Designing an antibody Fv against a Paenibacillaceae glyoxalase-family protein

The target is a glyoxalase/fosfomycin resistance/dioxygenase domain-containing protein from Paenibacillaceae, and the sequence used here may be just one domain of it.

Target sequence: MKRRKTKPQFVISRQSFFVSEHERTLRYYGNLGFSCDESFGFVHRDGFEIIIHETKNTSDIRPNYPSHGQDALDIFSMVNGVESLYEEFKSKGAEFRYQLRITEYGMKEFAIQDPDGYSIGFGESLND

Starting binder, with heavy (VH) and light (VL) variable domains: VH: QVQLVQSGAEVKKPGASVKVSCKASGYTFTFYAISWVRQAPGQGLEWMGWIHPGRGQTNYAQKLQGRVTMTTDTSTSTAYMELRSLRSDDTAVYYCARIKGSRSKRFDLWGRGTLVTVSS VL: DIQMTQSPSSVSASVGDRVTITCRASQGIDDKLAWYQQKPGKAPKLLIYAADSLQSGVPSRFSGSGSGTDFTLTISSLQPEDFATYYCQQSGSDPYTFGGGTKVEIK

Computed backbone of the complex, before any changes:
Amino acid sequence: MKRRKTKPQFVISRQSFFVSEHERTLRYYGNLGFSCDESFGFVHRDGFEIIIHETKNTSDIRPNYPSHGQDALDIFSMVNGVESLYEEFKSKGAEFRYQLRITEYGMKEFAIQDPDGYSIGFGESLND
Amino acid sequence: QVQLVQSGAEVKKPGASVKVSCKASGYTFTFYAISWVRQAPGQGLEWMGWIHPGRGQTNYAQKLQGRVTMTTDTSTSTAYMELRSLRSDDTAVYYCARIKGSRSKRFDLWGRGTLVTVSS
Amino acid sequence: DIQMTQSPSSVSASVGDRVTITCRASQGIDDKLAWYQQKPGKAPKLLIYAADSLQSGVPSRFSGSGSGTDFTLTISSLQPEDFATYYCQQSGSDPYTFGGGTKVEIK
């Protein structure tokens, strides 16, 4: 039984984004209170983490909105305290794709948009 | 002003250890990994490894595994490189350099270098 | 490890000459290649990153090209301050390795 075999498990999943201006993107998220990393491109806060890669090729920058409809997001993050997070991001100058709202599927959520058009939703379940 | 300031030259005997410091100023220390690169007299550049103060991770060149330890002190924005069991072929100028870029990494900021001389 | 083969090892040139330095990676590294200039007794200075992107503050007579395995640094009109040793560096994989250097000397 002591044969080192670690049972495989998923630890974290990260979305990777290509962006046109690495410093601009990291400054945007940094101003919103995310921890940023210029050497590896991580943007993280609590359990949220994405990877930002620079590109010279604009065709690598492919946000789902608007090409995939009005409800398209590139990431959605479940959070606790979504109202407080919304007010924090609002006070820090976030660009909103949509304001805080309650959905038919029982979520309170909002979405921000970064400088390359990537959309990130943040939500909290009302069913609890 | 954005800079990396290194500790002064050292003379060591074979078998000893050396610890070189690299103090960062003018930028957010925890946002960048620091690489250590050495250059023996008249030779090219040899990458030794990096340490990321914000993420607490290290990566050492395999050739130096077991002999090198890289640490940071975020309260003083200082990176350290310790090389143990010194040999005469460890005589070199040791540079610290800041790593920039998530995909195409480069060393955009360098310290002036620290000469470590290993002789009997 | 990715080996970087840099050529020539030295070149003699005059002020005003066009100088071309090449670097070959042992494996494909996309555009993950940087170029540095080093003068005697000084730290290296970044010139080019991502194969062809000019670092801020570097004169436009320096340019880079290439992708995959073959890369070129060009100095379009050599100036007195350009006599130095030049190194390429790959970041395609750890460990980040350097070429052996090209010394540009006065003819």

The site centres on the target's Cys36 and Asp37, in a strand, and the loop that follows: Glu38, Ser39 and Phe40. Around them lie helical His22 and Glu23, strand residues Phe42, Glu49 and Glu54, and loop residues Arg14, Thr55 and Lys56.

Numbering is sequential along each chain. Binder residues are marked VH or VL, and unmarked residues belong to the target. All structures and binding effects here are computed, not measured in a laboratory. Each candidate is compared with the parent sequence, meaning the best design so far.

1. What do VH Tyr32 to Leu and VH Arg55 to Lys do to complex formation? It is predicted to be strongly disfavoured. In the parent sequence, the tyrosine in CDR-H1 rests against Glu38, while the arginine in CDR-H2 lies on Phe42 and forms a salt bridge with Glu49. Lysine keeps the charge but lacks arginine's flat, branched tip. The candidate cannot be placed reliably, and either mutation could be responsible.

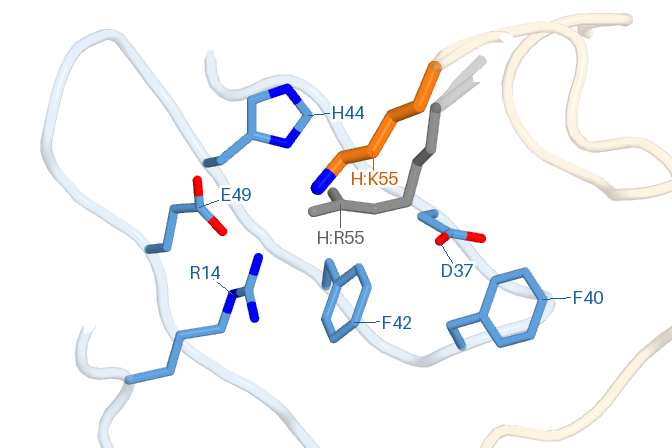
VH Arg55 to Lys near Arg14, Phe42 and Glu49, with the old side chain gray, the new one orange and target residues blue. The close-ups each come from a single predicted structure, whose polar contacts are dashed; some don't hold up in repeat predictions, and the text doesn't count them.

2. If we swap in VH Ala33 to Phe and VH Gly101 to Ala, does the binder hold on differently? Yes, it is expected to lose much of its hold. Both original residues hydrogen-bond through their backbones, VH Ala33 to Ser39 and VH Gly101, in CDR-H3, to the backbone of Glu38. No dependable pose emerges. Added bulk at either position may prevent the close approach these bonds need.

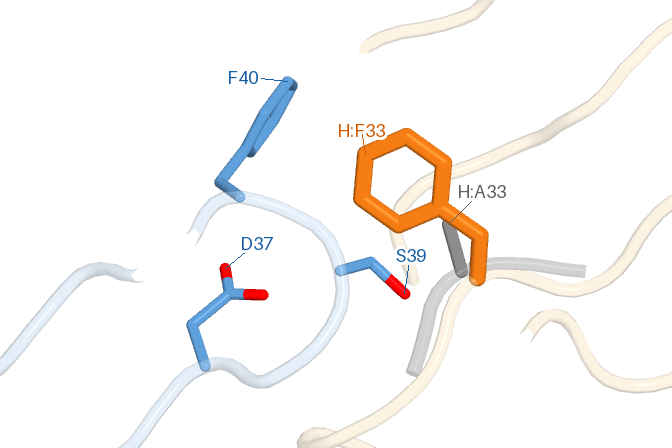
VH Ala33 to Phe beside Asp37, Ser39 and Phe40.

3. Does VH Lys105 to Val hurt binding? Yes, it is predicted to. This CDR-H3 lysine lies against Phe40 and hydrogen-bonds to the backbone of Ser39. Valine's side chain cannot make that bond, which may matter in this parent sequence, though its own contacts remain uncertain.

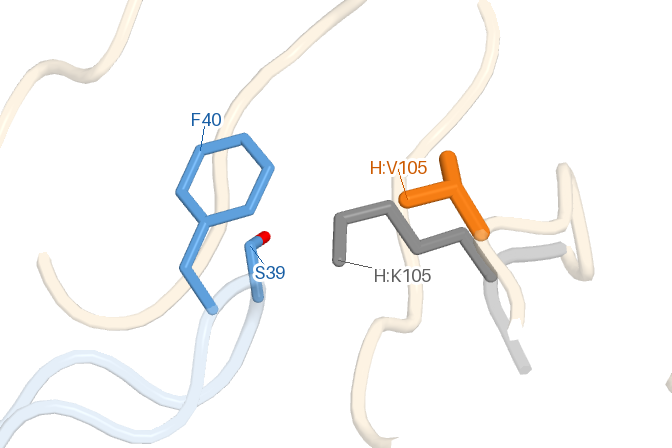
VH Lys105 to Val beside Ser39 and Phe40.

4. Do VH Tyr32 to Lys and VH Ser102 to Met reduce the binder's hold? Yes, the modelled hold is greatly reduced. The tyrosine gives up its place against Glu38. The CDR-H3 serine touches Phe40 and hydrogen-bonds to His22, His53 and the backbone of Ile52, a polar niche that probably suits methionine poorly. With no convincing placement, we cannot separate the two effects.

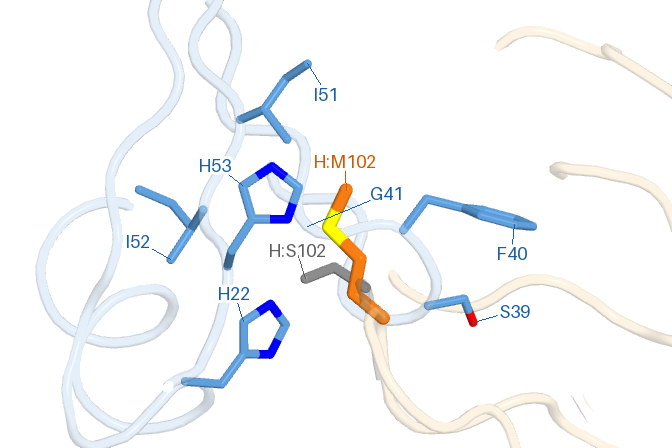
VH Ser102 to Met among His22, Phe40, Ile52 and His53.

5. Should we prioritize VH Ser102 to Thr on its own? No, predicted binding falls. Threonine retains the hydroxyl that serine offers to the target's histidines, yet the candidate finds no clear pose. Its extra methyl group may crowd the niche or alter the loop's shape.

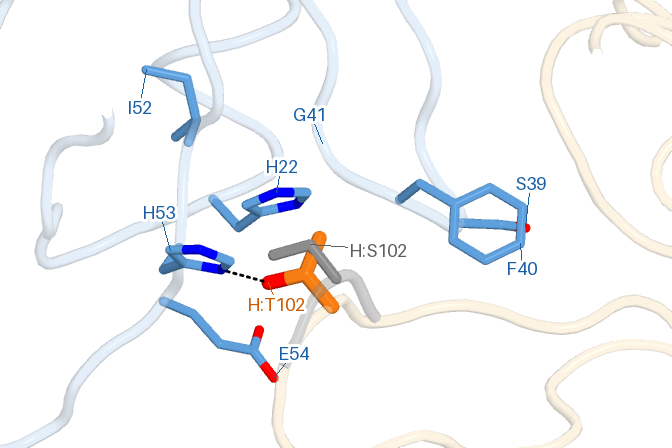
VH Ser102 to Thr near His22, Phe40, Ile52 and His53.

6. How does VH Tyr32 to His alone affect complex formation? It is predicted to be disfavoured. Histidine is still aromatic, but it is smaller and more polar, and its position on the target is unresolved. Tyrosine's broader ring may be a better surface for Glu38 to rest on.

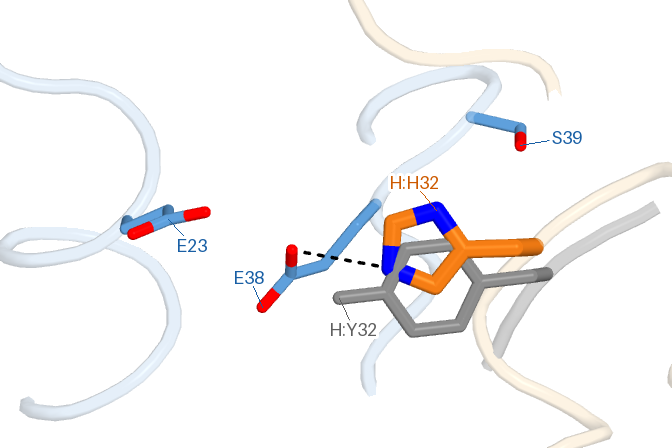
VH Tyr32 to His near Glu23, Glu38 and Ser39.

7. With VH Phe31 to Met and VH Trp50 to Phe, does the hold change? Yes, the binder is expected to hold on better. In CDR-H1, methionine keeps the contact with Cys36 and the backbone hydrogen bond to Glu38. In CDR-H2, phenylalanine meets Phe40 just as tryptophan does. VH Ser102 also settles against His22. The partners barely change, so a subtler improvement in fit seems likely. Both mutations enter the parent sequence.

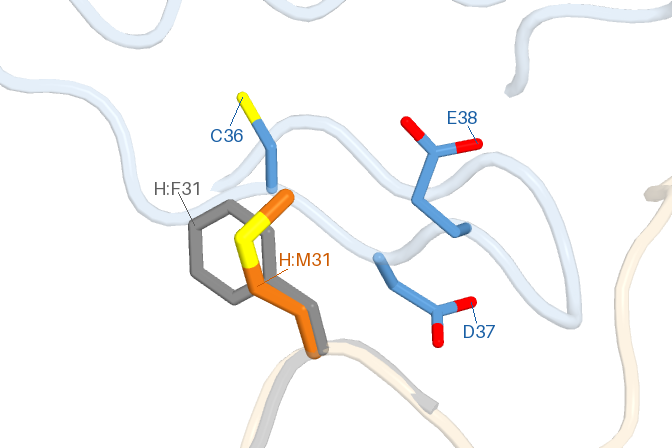
VH Phe31 to Met beside Cys36, Asp37 and Glu38.

8. Do VH Tyr32 to Arg and VL Asp31 to Gly hurt binding? Yes, severely, according to the prediction. Arginine stays against Glu38 and adds a salt bridge to it. However, glycine in CDR-L1 loses the aspartate's salt bridge with Lys56, and VH Ser102 shifts from His22 toward His53. The new charge pair apparently cannot offset what the two mutations give up.

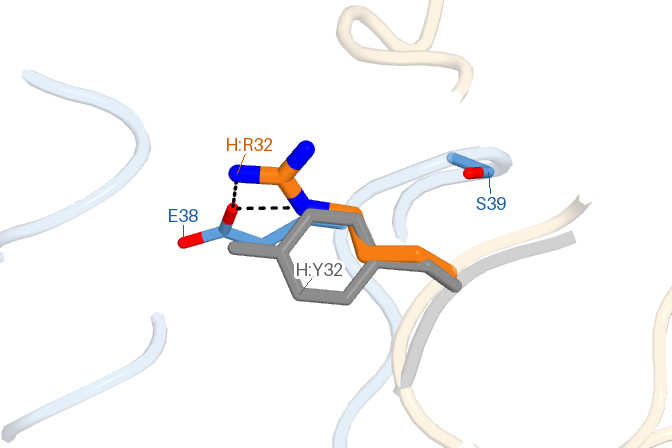
VH Tyr32 to Arg beside Glu38 and Ser39.

9. Does VH Arg106 to Ala loosen the binder's hold? No, the predicted hold becomes firmer. The CDR-H3 arginine's salt bridge with Glu54 disappears, and alanine makes no lasting contact. Elsewhere, VH Ala33 now meets Phe40, VH Arg55 meets Asp37 and VH Arg103 meets Glu54, while VH Ser102 leaves His22 and Phe40. Removing the long side chain may let the loops seat themselves better. This candidate becomes the parent sequence.

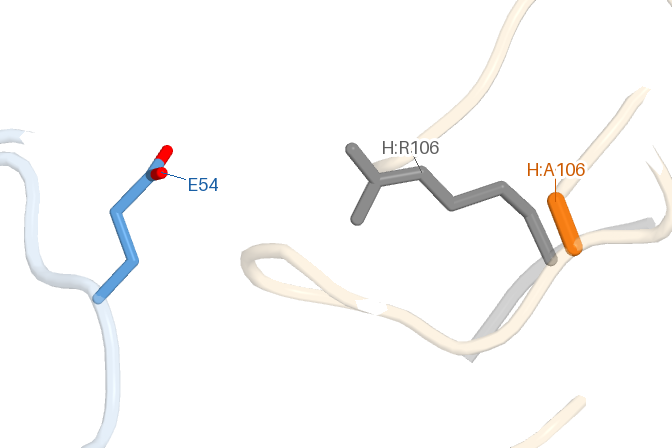
VH Arg106 to Ala near Glu54.

10. Is the reversion VH Met31 to Phe worth prioritizing? No, binding is computed to fall. Both residues touch Cys36 and Glu38 and keep the backbone bond to Glu38, so the contacts do not explain the difference. Flexible methionine may simply fit better than a rigid ring. Because it changes alone here, methionine earns credit of its own.

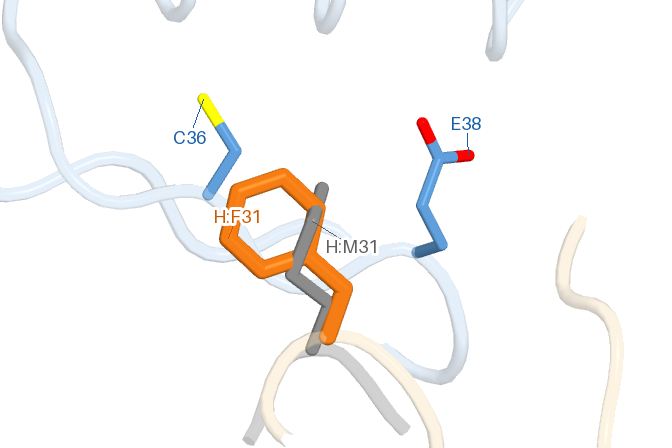
VH Met31 to Phe beside Cys36 and Glu38.

11. What happens to complex formation with VH Tyr32 to Arg and VH Gly101 to Ala? It is predicted to be heavily disfavoured. Both original residues engage Glu38, the tyrosine with its ring and the glycine with its backbone. No trustworthy pose remains, perhaps because the mutations disturb the same anchor point from two sides.

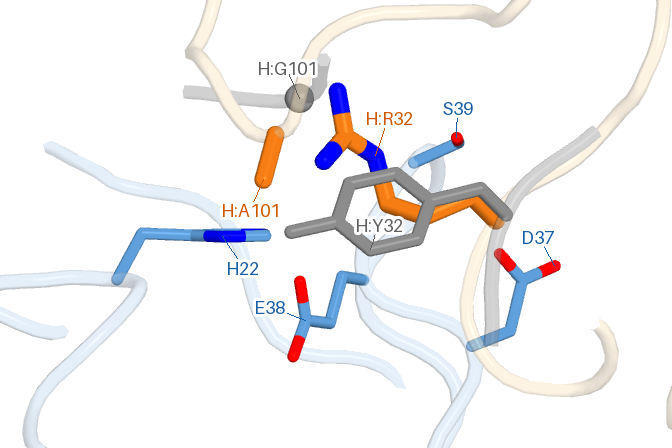
VH Tyr32 to Arg and VH Gly101 to Ala around His22, Asp37, Glu38 and Ser39.

12. If we introduce VH Ile99 to Val and VH Gly101 to Ser, does the binder hold on differently? Yes, its modelled hold is far weaker. The CDR-H3 isoleucine covers Ser39 and Phe40 and bonds to Ser39 through its backbone, while the glycine pairs with Glu38. Valine offers less surface, and serine adds a side chain where there was none. Either could unseat the loop, but the candidate's placement is too uncertain to tell.

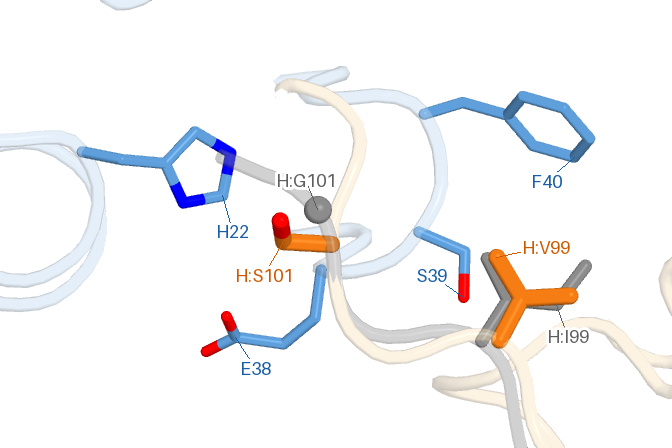
VH Ile99 to Val and VH Gly101 to Ser near Glu38, Ser39 and Phe40.

13. Are VH Gly101 to Tyr and VH Arg103 to Phe harmful to binding? Yes, the predicted loss is large. This CDR-H3 arginine lies along Glu54, Thr55 and Lys56, forming a salt bridge with Glu54. Phenylalanine removes its like-charge encounter with Lys56 but also that bridge, and tyrosine may obstruct the backbone pairing with Glu38. No credible arrangement is found.

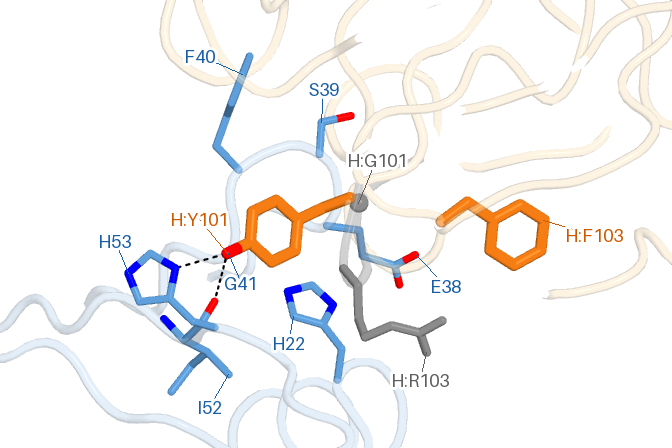
VH Gly101 to Tyr and VH Arg103 to Phe near His22, Glu38, Phe40 and His53.

14. Do VH Tyr32 to Thr and VH Arg55 to Asn weaken the hold? Yes, it is expected to weaken sharply. Threonine only grazes Asp37, Glu38 and Ser39, where tyrosine sits against Glu38. Asparagine keeps none of arginine's contacts with Asp37, Phe42 and Glu49. Both replacements seem too short, and relieving the repulsion from Arg14 does not appear to compensate.

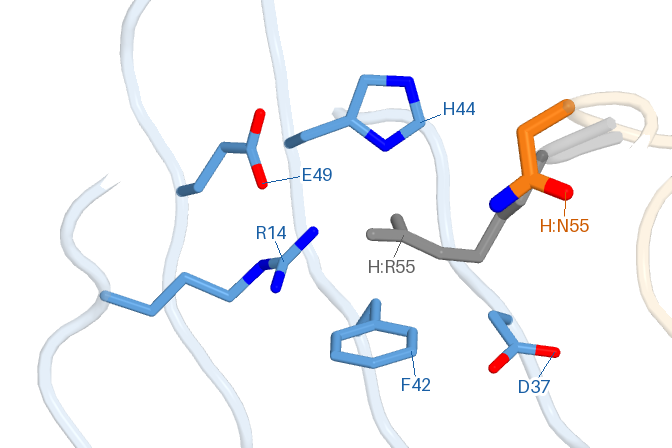
VH Arg55 to Asn near Arg14, Asp37, Phe42 and Glu49.

15. Should we prioritize VH Lys105 to Val together with VL Asp94 to Glu? Yes, predicted binding rises. In this parent sequence, the lysine touches Ser39 and Phe40 without its earlier hydrogen bond, so it may be cheaper to replace than in candidate 3. Valine keeps the nonpolar contact with Phe40. VH Gly101 gains a backbone bond to Ser39, while VH Arg103 loses its bridge to Glu54. The CDR-L3 residue has no stable target contact before or after, and neither mutation can claim the gain alone. Both are kept.

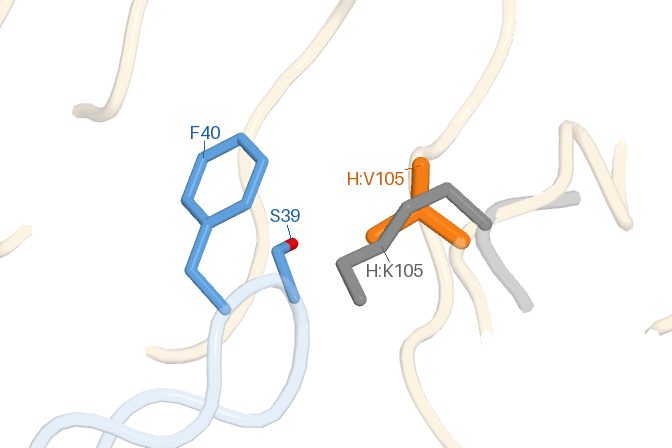
VH Lys105 to Val beside Ser39 and Phe40.

Candidate 15 is the best overall, carrying VH Phe31 to Met, VH Trp50 to Phe, VH Lys105 to Val, VH Arg106 to Ala and VL Asp94 to Glu. It is predicted to bind far better than the starting design, although its modelled interface is only moderately certain.

Final sequence: VH: QVQLVQSGAEVKKPGASVKVSCKASGYTFTMYAISWVRQAPGQGLEWMGFIHPGRGQTNYAQKLQGRVTMTTDTSTSTAYMELRSLRSDDTAVYYCARIKGSRSVAFDLWGRGTLVTVSS VL: DIQMTQSPSSVSASVGDRVTITCRASQGIDDKLAWYQQKPGKAPKLLIYAADSLQSGVPSRFSGSGSGTDFTLTISSLQPEDFATYYCQQSGSEPYTFGGGTKVEIK

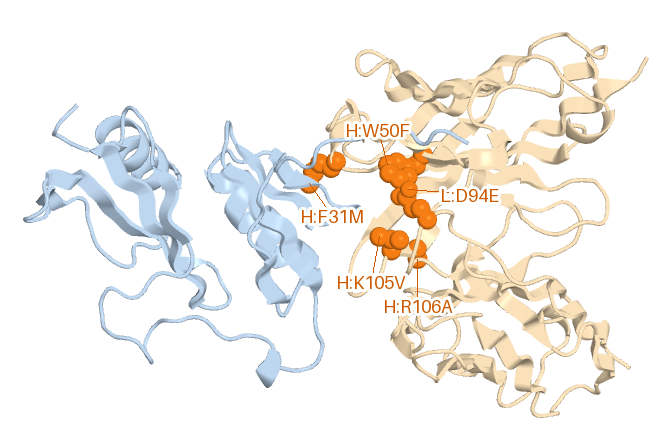
The whole final complex, with the target pale blue, the binder pale orange and side chains that differ from the start as orange spheres.

So what does this target want? The predictions favour a close fit along Asp37 to Phe40. The backbones of VH Met31, VH Ala33, VH Ile99 and VH Gly101 hydrogen-bond to Glu38 and Ser39, and VH His52 bonds to Asp37. Phe40 is surrounded by small, aliphatic and aromatic side chains from VH Ala33, VH Phe50, VH His52, VH Ile99 and VH Val105, though valine succeeds only in the later, paired setting. Flexible methionine is preferred over phenylalanine at VH 31, and tyrosine over histidine at VH 32, where no replacement appears in an improved candidate.

Around the edge, the best model pairs opposite charges: VH Arg55 with Glu49, VH Lys100 with Glu23 and Glu38, and VL Asp52 with Lys56. A salt bridge is no guarantee, however, since alanine does better than arginine at VH 106. The predictions argue against enlarging VH Ser102, at least in the starting design. They also caution against enlarging VH Ala33 or VH Gly101, or shortening VH Arg55, although those changes are only ever tested in pairs.